Minibinder edits against a HutD family protein

Target, a HutD family protein from Crenobacter cavernae (possibly a single domain): MEERRRQHAPGRDPPAGADLETFDYRISLANVASDGPFSFFSGVDRTLALITGERDGDGLELSFADSATHHSLTPQSAPLVFAGELAVVSRLTGGPVLDFNVMTRRARCRHRVSELRLTEALTLAHGADTFLLLAAGDACTANDGFRCETLARLDALSLAVPGVLTLTPHGPCRLFRIEILPAGA

Starting design, a 65-residue minibinder: MIRVEEDDDEGIVRIVFETEDTLFRLEMALDAEVEVEYDSDRGVLRVRRPSPSVVEATLEGRRRR

The predicted pose of the binder on its target:
């Protein structure tokens, strides 16, 4: 076990090093093992969800500075959407959790995150710049008629061009669908 | 381009894949046993040996208009 392992709070500024000078979108997974404030992101919309906790009841309580609003977020909660300018403090309600975060620059694009809980095959149409993440449960096979990719937990698939996809779960599974969409008309 | 960076002081390994439009970064414990497959042409990311070894994984991109 690493005694000096660095911990990342959700929404922290990126580490020093190579990055795109200004991202249009960011999709991230992070292990959250400590309480703390989120970083401020001017002009950014965010969606946050939890994928796992180590124990029943593991989650995050989020305190928003603009109101008395509190949100309890667990792996069973729907994804939470909020503005990146909003000051937020998170508190672990139990042990460490794995979070999932999507950010988009409001002037450049927007995003939509949908949760899919599958027990049977599902055929769906998708736009460009769509991502799938298998968050929990059994593997799932994605087939677009030309290729076939089987995803296990935490595997991701990028769908760059519009198409139709059949998702065939090998057993009950949970996926996130992330759509990067044009900014408003 | 894929590159691997080690930070012995912090005890992490950083895997970075960068193209003109995207950057993927995976940080994990230095002694983690992981298998990583990132195929940007096929759009597949597979990380085996599992999420507790991963500190953070981040994909950033630009959208063309």
């Amino acid at each position: 076990m690493e005694e000096r392992r660095r911990q990342h709070a959700p929404g922290r500024d990126p580490p020093a090093g190579a990055d795109l000078e200004t991202f249009d979108y960011r999709i991230s997974l992070a292990n959250v093992a400590s309480d703390g404030p989120f970083s401020f992101f001017s002009g950014v919309d965010r969606t946050l969800a939890l994928i796992t906790g180590e124990r029943d009841g593991d989650g995050l309580e989020l305190s928003f500075a603009d109101s008395a609003t509190h949100h309890s977020l667990t792996p069973q909660s729907a994804p939470l959407v909020f503005a990146g300018e909003l000051a937020v403090v998170s508190r672990l309600t139990g042990g460490p959790v794995l979070d999932f975060n999507v950010m988009t620059r409001r002037a450049r694009c927007r995003h939509r995150v949908s949760e899919l809980r599958l027990t049977e095959a599902l055929t769906l149409a998708h736009g460009a710049d769509t991502f799938l993440l298998l968050a929990a449960g059994d593997a799932c096979t994605a087939n677009d008629g030309f290729r076939c990719e089987t995803l296990a937990r935490l595997d991701a698939l990028s769908l760059a061009v519009p198409g139709v996809l059949t998702l065939t779960p090998h057993g009950p599974c949970r996926l996130f669908r992330i759509e990067i969409l044009p900014a408003g008309a | 381009m894929i590159r691997v960076e080690e930070d012995d002081d912090e005890g992490i390994v950083r895997i970075v894949f960068e193209t003109e439009d995207t950057l993927f970064r995976l940080e994990m414990a230095l002694d983690a046993e992981v298998e990583v497959e990132y195929d940007s042409d096929r759009g597949v990311l597979r990380v085996r040996r599992p999420s507790p070894s991963v500190v953070e994984a981040t994909l950033e991109g630009r959208r063309r208009r």

The site centered on two target strands. Binder residues 55 to 61 paired through backbone hydrogen bonds with the stretch from Asp24 to Asn31, while binder Gly43 and Leu45 paired with target Ser158 and Ala156. Binder Arg42, Arg46 and Arg48 formed salt bridges with an acidic patch made by target Glu149 and Asp155. All structures here were modeled, and all binding outcomes were predicted from them rather than measured. Each round edited the incumbent, the best design so far.

Round 1 changed binder alanine 57 to threonine and leucine 59 to tyrosine, which appeared detrimental to predicted binding. Their backbones had bonded to target Leu29 and Ile27, and Leu59 had rested against target Phe131. The variant could not be placed reliably. Added bulk and polarity may have disturbed the strand pairing, though neither edit could be blamed individually.

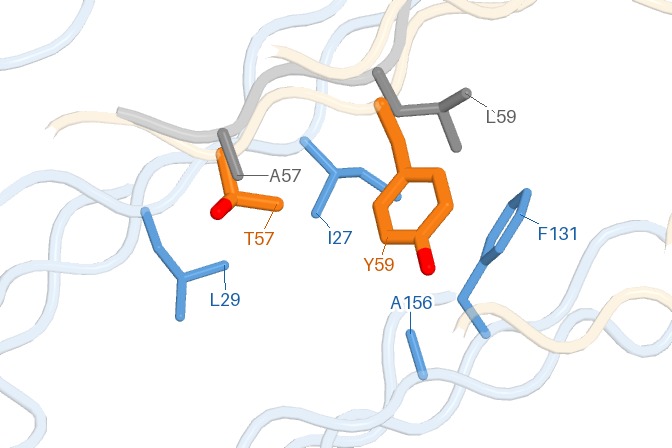
Leucine 59 to tyrosine and alanine 57 to threonine near target Ile27, Leu29 and Phe131, with old side chains gray, new ones orange and target residues blue. Each close-up shows one of several predicted models, with close polar atoms joined by dashes; a bond that most other predictions lack is treated as absent in the text.

Round 2 changed valine 47 to isoleucine, and predicted affinity came out ahead, making this the incumbent. This binder strand residue had grazed target Asp155 and now also brushed Arg153. Elsewhere, binder Glu60 gained contact with target Leu20, including a hydrogen bond to its backbone. With so little direct contact, the extra methyl group may have acted by settling the binder's own fold.

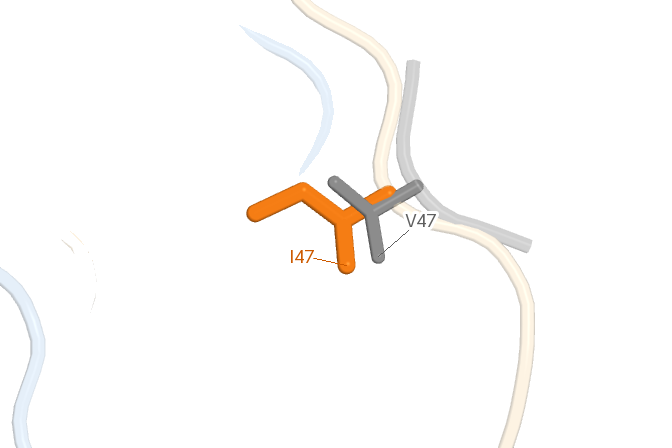
Valine 47 to isoleucine, with no target residue close enough to draw.

Round 3 changed alanine 57 to serine, and predicted binding was lower. The backbone bond to target Leu29 survived, but binder Glu60 lost its hold on target Leu20. Both hydroxyl-bearing replacements at 57 had now appeared in losing variants, suggesting a preference for a small nonpolar side chain.

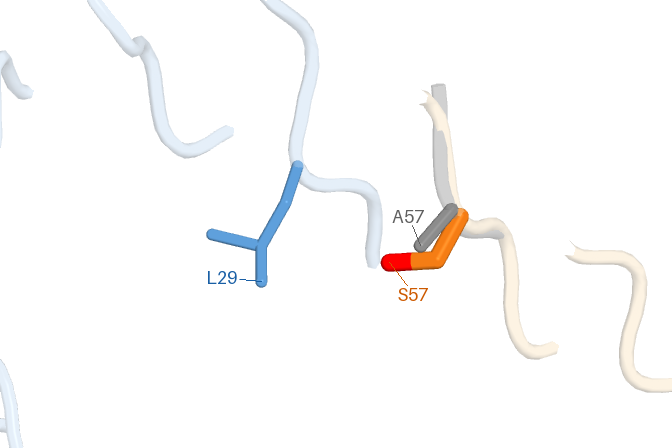
Alanine 57 to serine, beside target Leu29.

Round 4 changed arginine 46 to phenylalanine and valine 54 to tryptophan, a pair that appeared harmful to predicted binding. Arg46 had formed salt bridges with target Glu149 and Asp155 and a hydrogen bond to the Thr150 backbone. Phenylalanine lay against the patch but could supply neither interaction. Where Val54 had only skimmed target Asn31, tryptophan reached Leu29, Ala30, Leu98 and Leu154. The binder shifted and lost its pairing with target Ala156 and Ser158, which the new hydrophobic contacts apparently could not offset.

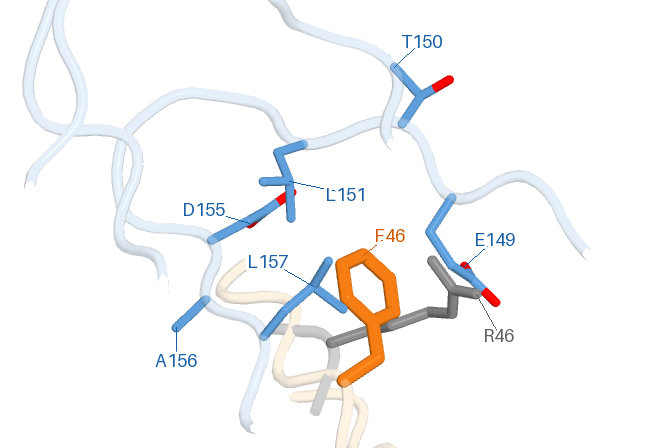
Arginine 46 to phenylalanine near target Glu149, Leu151, Asp155 and Leu157, with the old binder laid onto the new pose.

Round 5 changed serine 40 to glutamate and valine 54 to aspartate, and expected affinity fell behind the incumbent's. Loop position 40 had no lasting target contact either way, and Asp54 only brushed target Arg6 and Asn31. Other contacts shifted modestly, leaving the loss without a clear explanation.

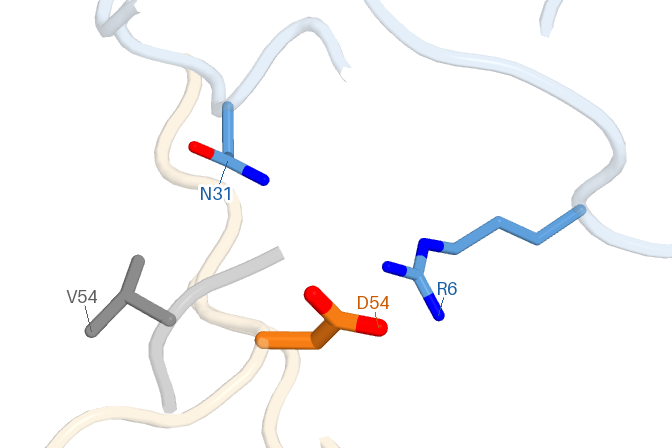
Valine 54 to aspartate, near target Arg6 and Asn31.

Round 6 changed valine 54 to aspartate alone. Predicted binding was much lower, and no dependable binding position emerged. Valine had hardly touched the target, so its value may have lain in supporting the binder's strand, for which aspartate is poorly suited. Why Glu40 had softened the loss was unclear.

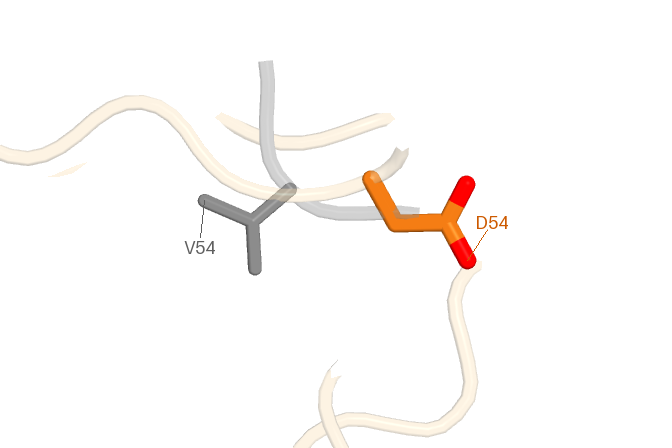
Valine 54 to aspartate, with no target residue within drawing range.

Round 7 changed glutamate 10 to arginine, which appeared inconsequential for predicted binding, and the incumbent stayed. This loop glutamate had formed a salt bridge with target Arg6 at the start but had no persistent contact in the incumbent. Arginine gained a hydrogen bond to target Gln7, while binder Leu23 and Glu60 lost contact with target Leu20. Tolerance of a charge reversal suggested a peripheral position.

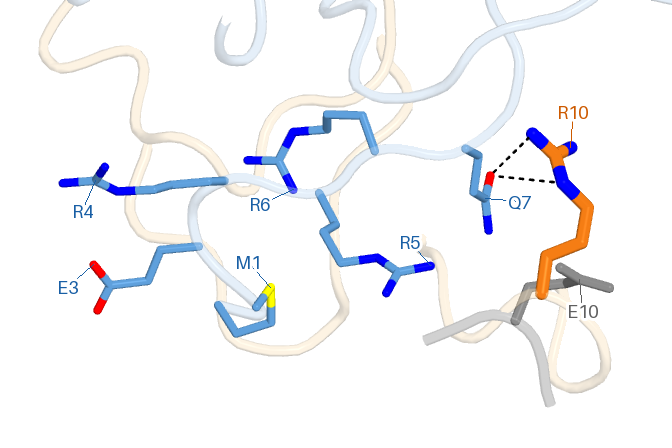
Glutamate 10 to arginine, near target Arg6 and Gln7.

Round 8 changed glutamate 18 to aspartate and threonine 22 to glutamate, and computed affinity came out far behind. Both binder strand residues had only grazed target Leu20, and the variant found no reliable placement. Such faint contacts did not account for so large a loss.

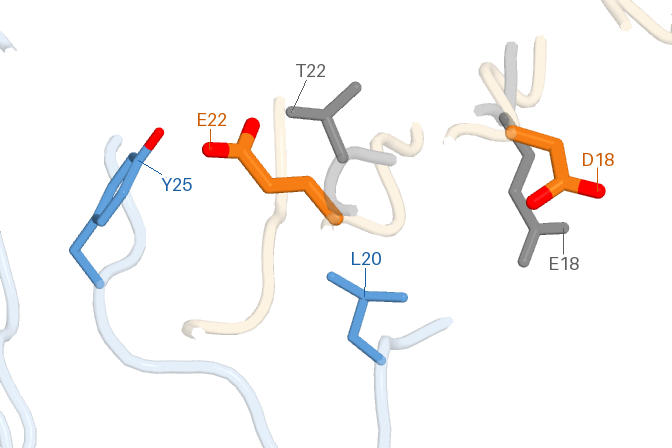
Threonine 22 to glutamate and glutamate 18 to aspartate near target Leu20 and Tyr25, with the variant laid onto the earlier pose.

Round 9 changed arginine 42 to glutamine and glutamate 56 to glutamine, and predicted binding was lower. Gln42 kept the backbone bond to target Arg147 and relieved the like-charge encounter with it, but gave up the salt bridge to Glu149. Gln56 lay against target Pro14 and Ala30, without glutamate's hydrogen bond to His8. Either lost interaction could have contributed.

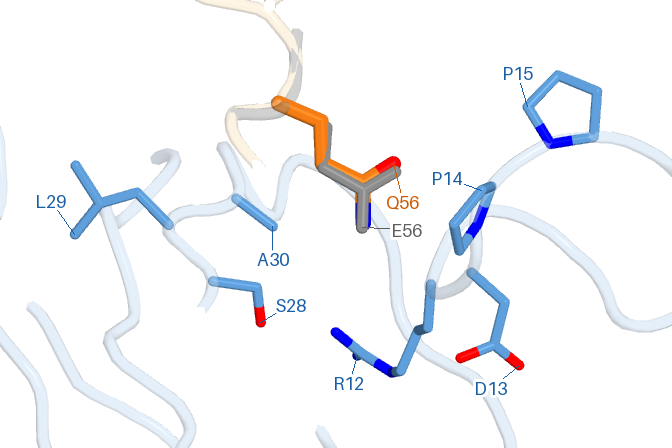
Glutamate 56 to glutamine, near target Pro14, Ser28 and Ala30.

Round 10 changed threonine 22 to glutamate alone, which appeared strongly detrimental to predicted binding. The light touch on target Leu20 gave way to a complex that could not be modeled with confidence. This edit was therefore enough to produce a loss like that of round 8, although the contacts did not show why.

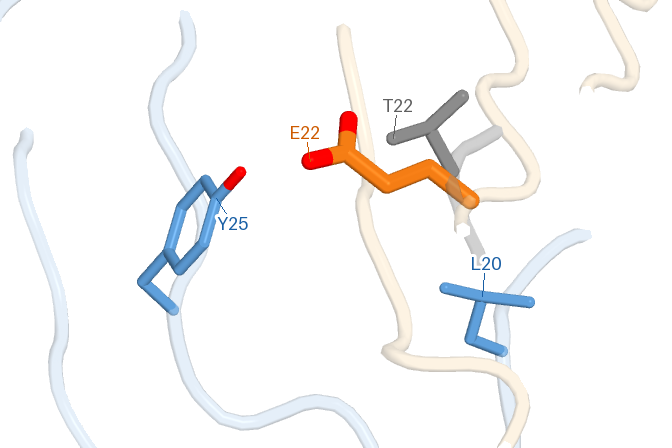
Threonine 22 to glutamate near target Leu20 and Tyr25, with the variant overlaid on the earlier pose.

Round 11 changed glutamate 27 to glutamine and glutamate 56 to aspartate, and predicted affinity trailed far behind. Both strand residues had met target His8, Glu27 faintly and Glu56 through a hydrogen bond. The variant's placement was uncertain. Removing one charge and shortening the reach of the other may have loosened this edge of the interface.

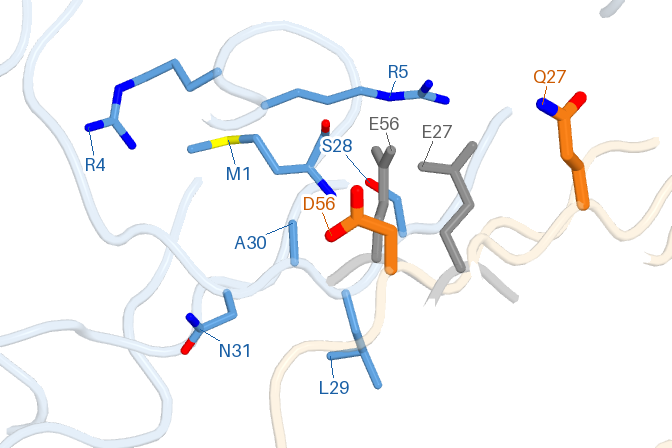
Glutamate 56 to aspartate and glutamate 27 to glutamine, near target Arg4, Arg5 and Ser28 to Asn31.

Round 12 changed glutamate 56 to tyrosine, and expected binding was lower. The ring spread across target His8, Pro14, Ser28 and Ala30, but the hydrogen bond to His8 disappeared and binder Thr58 lost contact with target Arg26. Broader coverage seemed a poor substitute for the acidic side chain.

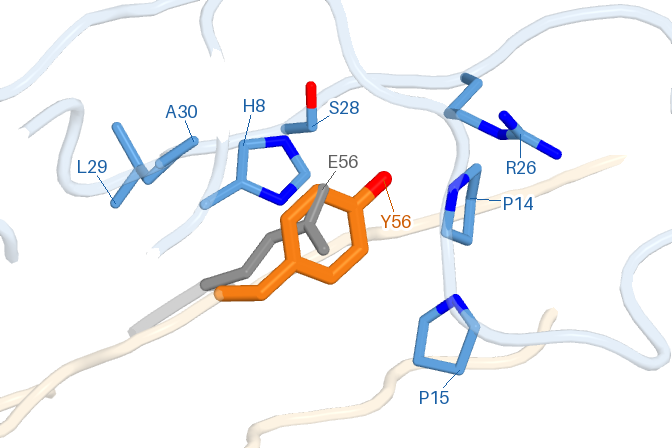
Glutamate 56 to tyrosine, among target His8, Pro14, Ser28 and Ala30.

Round 13 changed threonine 22 to glutamate and leucine 30 to arginine. The pair appeared beneficial to predicted binding and became the incumbent. Glu22 skimmed target Tyr25 instead of Leu20, and loop position 30 had no consistent target contact before or after. Since Glu22 alone had fared badly, Arg30 made the difference in this setting, perhaps by offsetting the added negative charge. It was never tested by itself, and the contacts did not explain the gain.

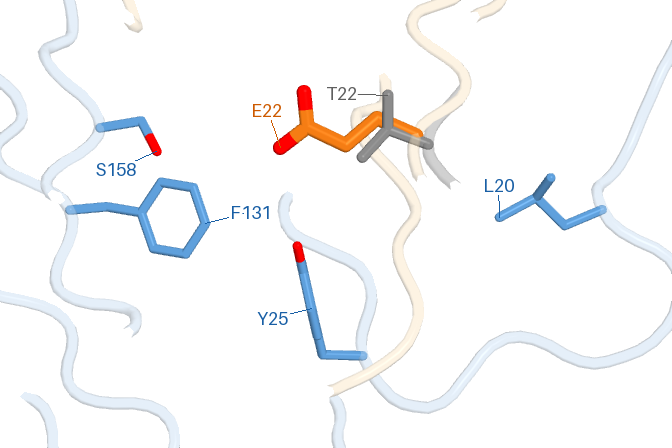
Threonine 22 to glutamate, near target Leu20, Tyr25, Phe131 and Ser158.

Round 14 changed glutamate 27 to valine and glutamate 56 to arginine, and modeled affinity came out far behind. In the new incumbent, Glu27 formed a salt bridge with target Arg5, while Glu56 lightly touched Pro15 and Ser28 to Ala30. The variant had no trustworthy placement. Losing both acids and adding a positive charge plausibly clashed with the target's arginine-rich N-terminal segment.

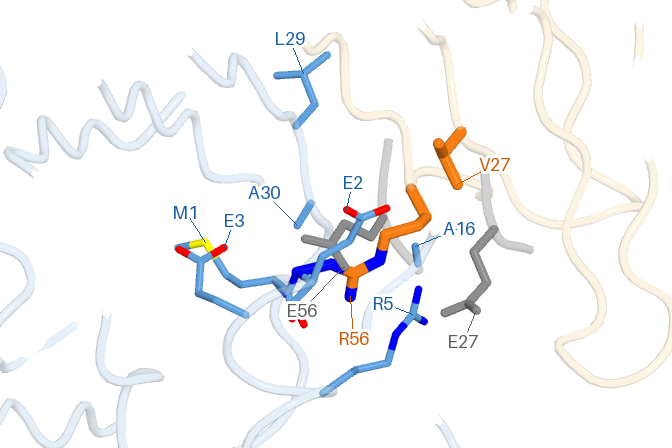
Glutamate 56 to arginine and glutamate 27 to valine, near target Arg5, Leu29 and Ala30.

Round 15 changed serine 53 to glycine and valine 55 to leucine. Predicted binding was much higher, and both edits entered the incumbent. Leu55 kept the backbone bond to target Asn31 and leaned against His8, restoring a contact that Val55 had made in the starting design. Position 53 stayed free of lasting target contact, though glycine may have eased the turn into the strand. Their separate contributions were unknown.

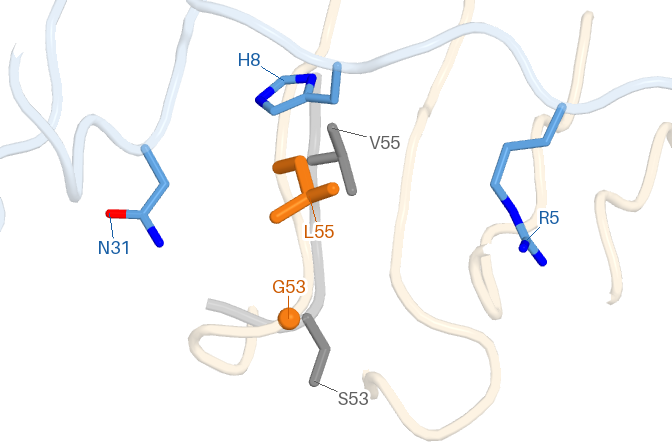
Valine 55 to leucine and serine 53 to glycine, near target Arg5, His8 and Asn31.

Round 16 changed glutamate 27 to isoleucine and arginine 48 to leucine, which appeared strongly detrimental to predicted binding. Position 27 merely exchanged a faint touch on target Arg6 for one on His8. Arg48 had lain against target Ala152 and formed a salt bridge with Asp155, whereas leucine held no regular contact. The lost bridge was the more visible cause, but every variant replacing Glu27 had also done badly.

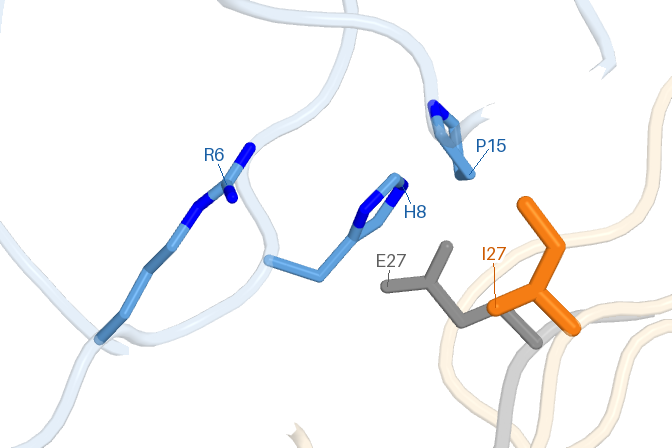
Glutamate 27 to isoleucine, near target Arg6, His8 and Pro15.

The best design was that of round 15, carrying Glu22, Arg30, Ile47, Gly53 and Leu55. It was predicted to bind far better than the start, with a confidently modeled interface.

Final design: MIRVEEDDDEGIVRIVFETEDELFRLEMARDAEVEVEYDSDRGVLRIRRPSPGVLEATLEGRRRR

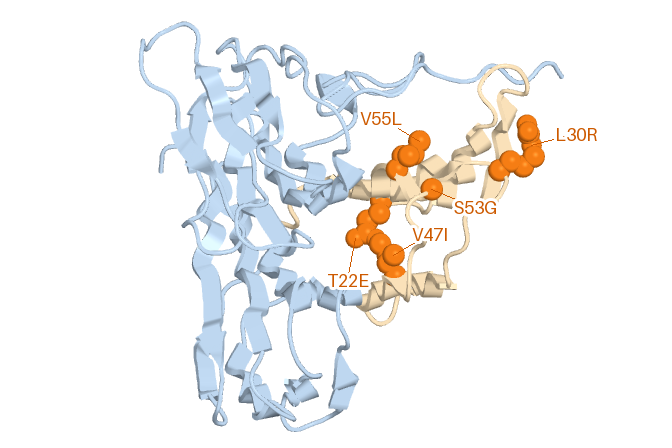
The final complex, with the target pale blue, the binder pale orange and side chains that differ from the start as orange spheres.

The predictions favored a binder that kept both strand pairings, residues 55 to 61 along target Asp24 to Asn31 and residues 43 to 45 along target Ala156 to Ser158. On the longer strand, they favored leucine at 55 against target His8 (together with Gly53), glutamate at 56, a small nonpolar residue at 57, and leucine at 59 against target Phe131. They also favored arginines at 42, 46 and 48 facing target Glu149 and Asp155, although each was only replaced alongside another edit. Binder Glu60 and the arginine-rich tail, never edited, supplied salt bridges to target Arg26 and Asp129.

Away from the main contacts, the models preferred isoleucine at 47, valine at 54 and, less certainly, glutamate at 27. They disfavored serine at 57, aspartate at 54, glutamate at 22 without Arg30, and variants that traded charged contacts for hydrophobic bulk.